Student: The target is DmpM, the stimulatory component of phenol 2-monooxygenase from Pseudomonas sp. Its sequence is: SSLVYIAFQDNDNARYVVEAIIQDNPHAVVQHHPAMIRIEAEKRLEIRRETVEENLGRAWDVQEMLVDVITIGGNVDEDDDRFVLEWKN

The starting binder is a nanobody: ELQLVESGGGLVQAGGSLTVSCAASGRPLSDYISGWSRQAPGKERELVAVIKVSGRTKYADTVKGRFTISRDNAKNTLYLQMNSLKPEDTAMYYCAAFGLSGNATIYWGQGTQVTVSG

How does it sit on the target?

Tutor: With residues numbered sequentially along each chain, not by an antibody scheme, CDR3 lies along the target from Leu66 to Val76 and makes backbone hydrogen bonds to its strands. Basic residues in CDR2 form salt bridges with target Asp61, Glu78 and Asp80, while the binder's framework rests against target Gln63, Glu64 and Val67. All structures and binding effects here are computed, not measured. Each step is compared with the reference, the best design so far.

Student: What does S101H do? Binder Ser101, in CDR3, only grazes target Gly74 and Asn75.

Tutor: It is predicted to be deleterious, though with some doubt, so serine stays. The variant has no reliably modelled position on the target, which leaves the cause unclear.

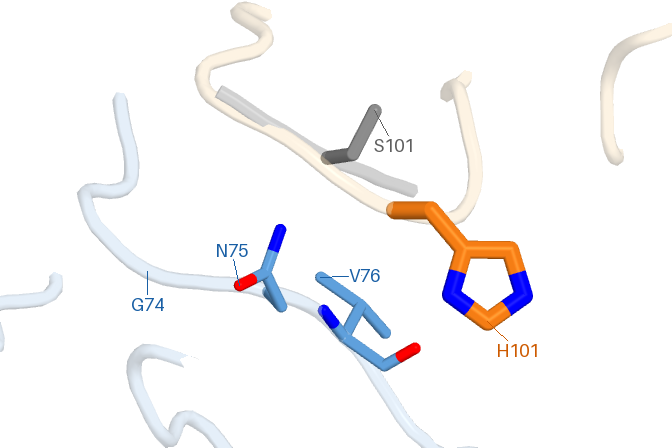
S101H near target Gly74, Asn75 and Val76, with the old side chain gray, the new one orange and target residues blue. Throughout, dashed lines are the polar contacts of just the one model drawn; a bond that most other predictions lack is treated as absent in the text.

Student: And N103H? Binder Asn103 hydrogen-bonds to target Tyr5.

Tutor: This is predicted to improve binding and becomes the reference. His103 keeps the hydrogen bond and also lies against target Tyr5 and Trp87, so its ring probably suits this aromatic patch better than an amide does. Elsewhere, binder Gly102 gains a backbone hydrogen bond with target Gly74, and binder Arg45 leaves target Val67.

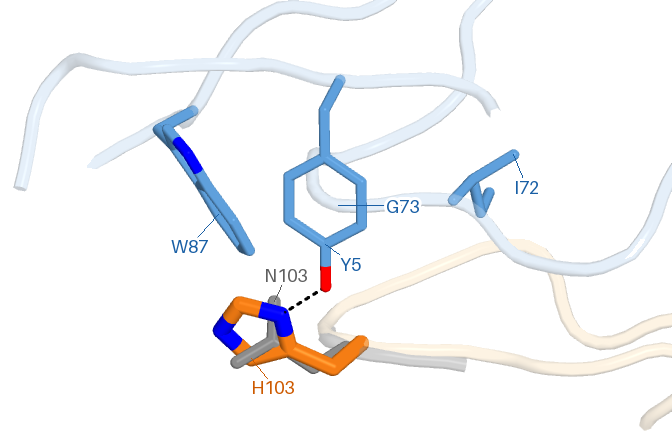
N103H with target Tyr5, Ile72, Gly73 and Trp87.

Student: Binder Phe98 nestles against target Leu66, Ile72 and Phe83. What about F98Y?

Tutor: The substitution is predicted to impair binding and is dropped. No trustworthy arrangement emerges, but the added hydroxyl may be costly to bury among nonpolar side chains.

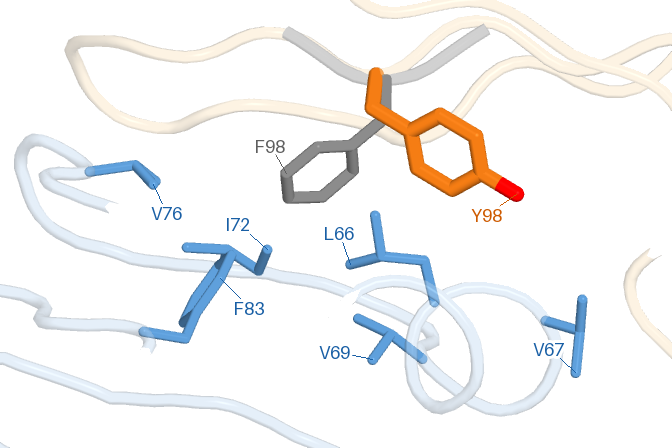
F98Y with target Leu66, Val69, Ile72 and Phe83.

Student: How does G102H fare, given that binder Gly102 pairs with the backbone of target Gly74?

Tutor: It is predicted to be strongly deleterious, so glycine remains. The new contacts are uncertain. Perhaps pairing so closely with the target strand needs glycine's small size or its backbone freedom.

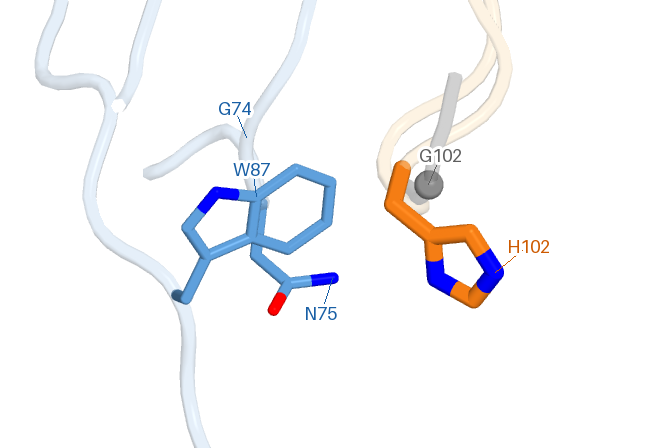
G102H with target Gly74, Asn75 and Trp87.

Student: Binder Ile106 touches target Val69 in the reference. What happens with I106L?

Tutor: Leucine is predicted to impair binding severely and is not kept. The complex cannot be modelled with confidence. Since the two residues are isomers, shape is the likely issue: isoleucine branches next to the backbone, leucine one carbon farther out.

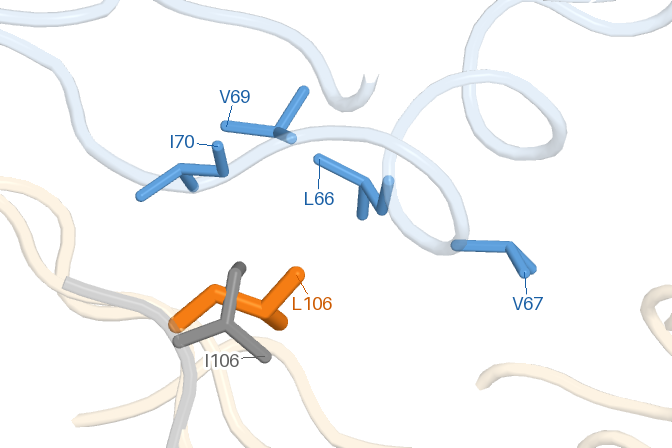
I106L with target Leu66, Val67, Val69 and Ile70.

Student: What about S101Q, at the binder serine that brushes target Gly74 and Asn75?

Tutor: That is predicted to be neutral, and the reference stands. Gln101 hydrogen-bonds to target Asn75, and binder Phe98 replaces Ile106 against target Val69. The new bond may do little more than replace bonds to water.

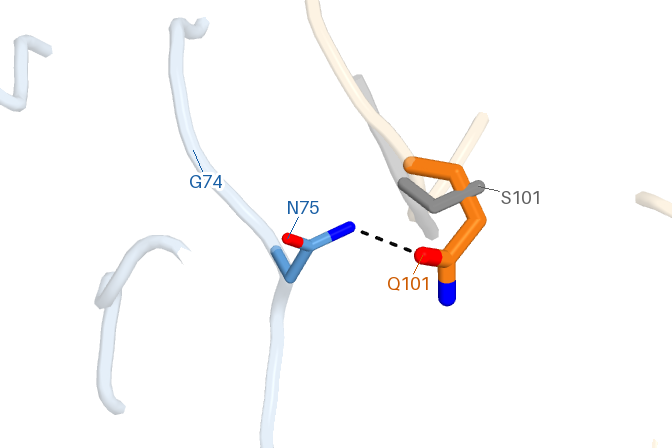
S101Q beside target Gly74 and Asn75.

Student: Binder Leu100 meets target Val76 through both side-chain contact and a backbone hydrogen bond. What does L100F do?

Tutor: It is predicted to be highly deleterious, so leucine stays. There is no dependable model of its contacts, but a larger, rigid ring may not fit where the backbones must approach each other.

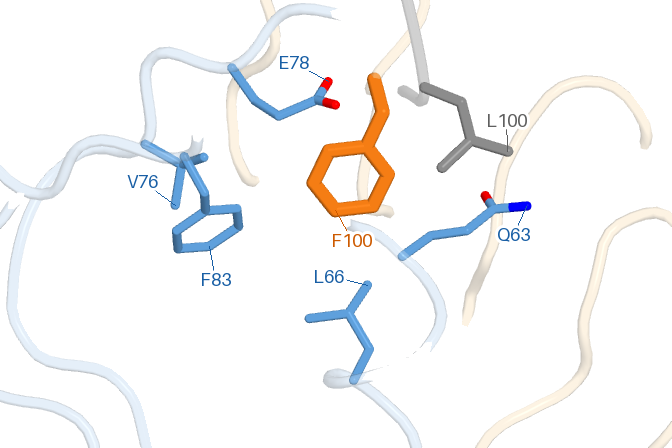
L100F, with the old binder laid onto the new pose, near target Leu66, Val76, Glu78 and Phe83.

Student: And F98V, replacing the binder ring that lies against target Leu66, Ile72 and Phe83?

Tutor: Valine is predicted to impair binding, and phenylalanine is retained. Val98 still reaches target Leu66 and Ile72 but loses Phe83, while binder Ile106 shifts from target Val69 to Ile70. The smaller side chain probably fills this hydrophobic patch less well.

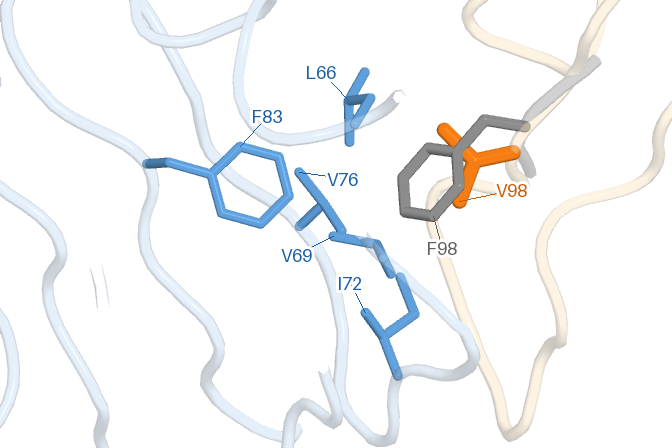
F98V with target Leu66, Ile72 and Phe83.

Student: What does I106T do, where the binder's isoleucine contacts target Val69?

Tutor: It is predicted to improve binding greatly, and joins N103H in the reference. Thr106 hydrogen-bonds to the backbone of target Val69, and its own backbone pairs with target Ile70. Binder Ile33 also gains contact with target Leu66, while binder Phe98 loses target Ile72. Threonine keeps isoleucine's branching next to the backbone but is smaller and carries a hydroxyl, which plausibly suits the polar backbone at this strand edge.

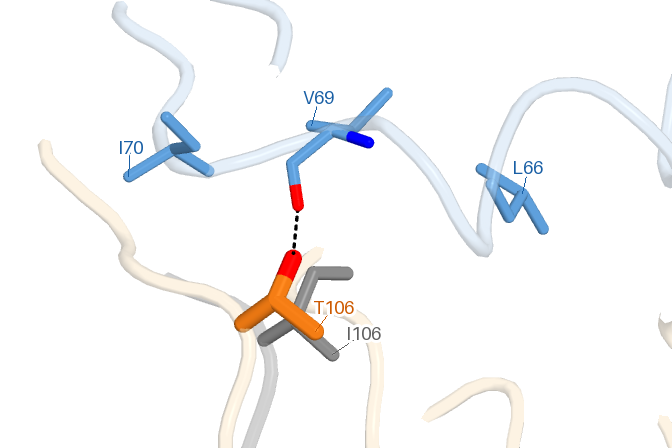
I106T with target Leu66, Val69 and Ile70.

Student: With binder Thr106 bonded to the backbone of target Val69 and Ile70, how does T106Y compare?

Tutor: The change is predicted to be strongly deleterious, so threonine stays. No convincing binding geometry emerges. Tyrosine also has a hydroxyl, but at the far end of a bulky ring, where it presumably cannot do the same job.

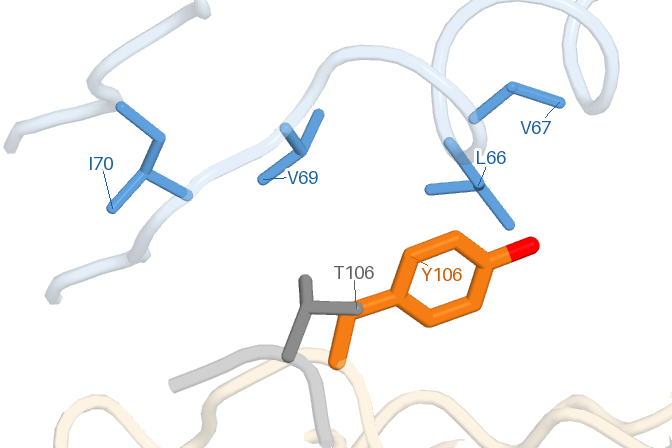
T106Y with target Leu66, Val67, Val69 and Ile70.

Student: What about G102Y, at the binder glycine paired with target Gly74?

Tutor: Tyrosine here is predicted to impair binding sharply and is discarded. It lies against target Gly73, Gly74 and Trp87 and hydrogen-bonds to the backbone of target Leu3. Binder His103 gains a backbone bond with target Ile72 but loses Trp87, and the backbone bonds to target Gly74 and Val76 disappear. Taken with G102H, this suggests that a large side chain disturbs the loop's fit by more than new contacts can repay.

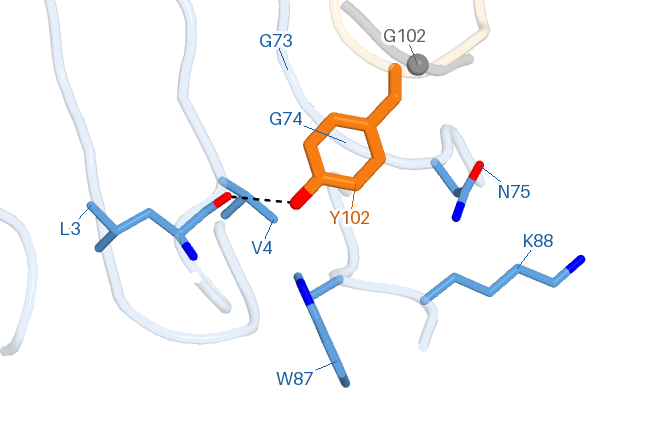
G102Y with target Leu3, Gly73, Gly74 and Trp87.

Student: Binder Phe98 now rests on target Leu66. What is the effect of F98K?

Tutor: It is predicted to be severely deleterious, leaving the reference unchanged. The variant's placement is unreliable, but a charge is probably unwelcome on this nonpolar surface. Phenylalanine thus comes out ahead of a more polar ring, a smaller hydrophobic residue and a charged chain.

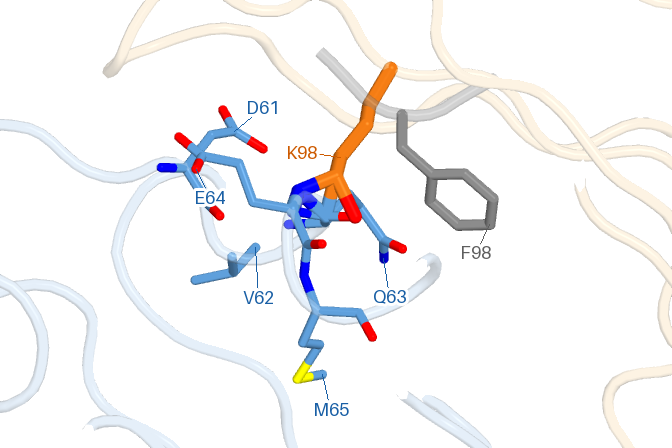
F98K, with the old binder laid onto the new pose, and target residues Asp61 through Met65.

Student: In CDR2, binder Arg56 forms a salt bridge with target Asp80. How does R56N fare?

Tutor: Binding is predicted to stay about the same, so arginine is kept. Asn56 makes no lasting contact, while binder Ile33 picks up target Glu78 and binder Arg45 regains target Val67. Those contacts may compensate, or the salt bridge may contribute little.

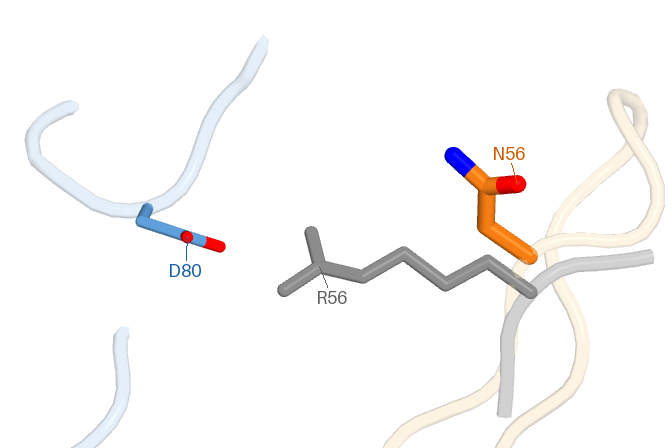
R56N beside target Asp80.

Student: And T105R? Binder Thr105 hydrogen-bonds to the backbone of target Ile70.

Tutor: This substitution is predicted to be beneficial and enters the reference. Arg105 gives up that hydrogen bond and only skims target Ile70 and Thr71, so the contacts do not explain the gain.

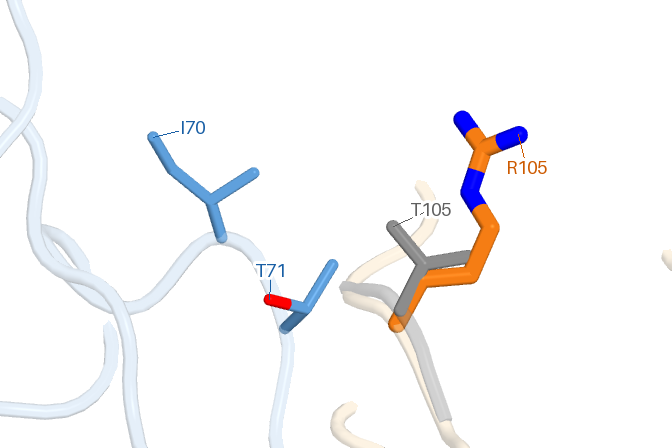
T105R beside target Ile70 and Thr71.

Student: Which design is best overall?

Tutor: The one carrying N103H+T105R+I106T, which is predicted to bind far better than the start and has a confidently modelled interface: ELQLVESGGGLVQAGGSLTVSCAASGRPLSDYISGWSRQAPGKERELVAVIKVSGRTKYADTVKGRFTISRDNAKNTLYLQMNSLKPEDTAMYYCAAFGLSGHARTYWGQGTQVTVSG

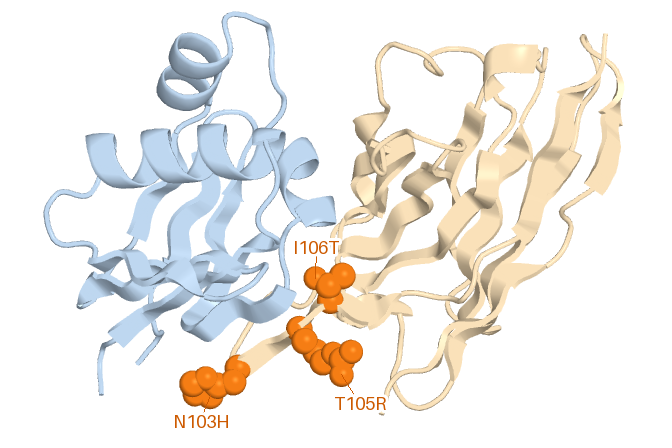
The whole final complex, with the target pale blue, the binder pale orange and the side chains that differ from the start as orange spheres.

Student: So what does this target want from a binder?

Tutor: The predictions favor a CDR3 that pairs with the target's strands, backbone to backbone. Binder Leu100, Gly102, Ala104 and Thr106 bond to target Val76, Gly74, Ile72 and Ile70, respectively. Along that loop, they favor phenylalanine at 98 against target Leu66, leucine at 100 and glycine at 102. Position 103 does well with a hydrogen-bonding ring against target Tyr5 and Trp87, and 106 with a small, branched side chain whose hydroxyl can reach the target backbone. Arginine is preferred to threonine at 105, for unclear reasons.

Around this core, binder Ile33, Leu47, Val50 and Trp108 cover target Gln63, Leu66 and Val67, and binder Lys52 and Lys58 form salt bridges with target Glu78 and Asp80, though no step tests these positions. There is some latitude at binder position 56, which tolerates asparagine, and at 101, which accepts glutamine but probably not histidine.

The predictions argue against bulky rings at binder positions 100, 102 and 106, leucine at 106, and smaller, more polar or charged residues at 98. Extra side-chain contacts seem to be a poor trade when they cost the loop its backbone pairing.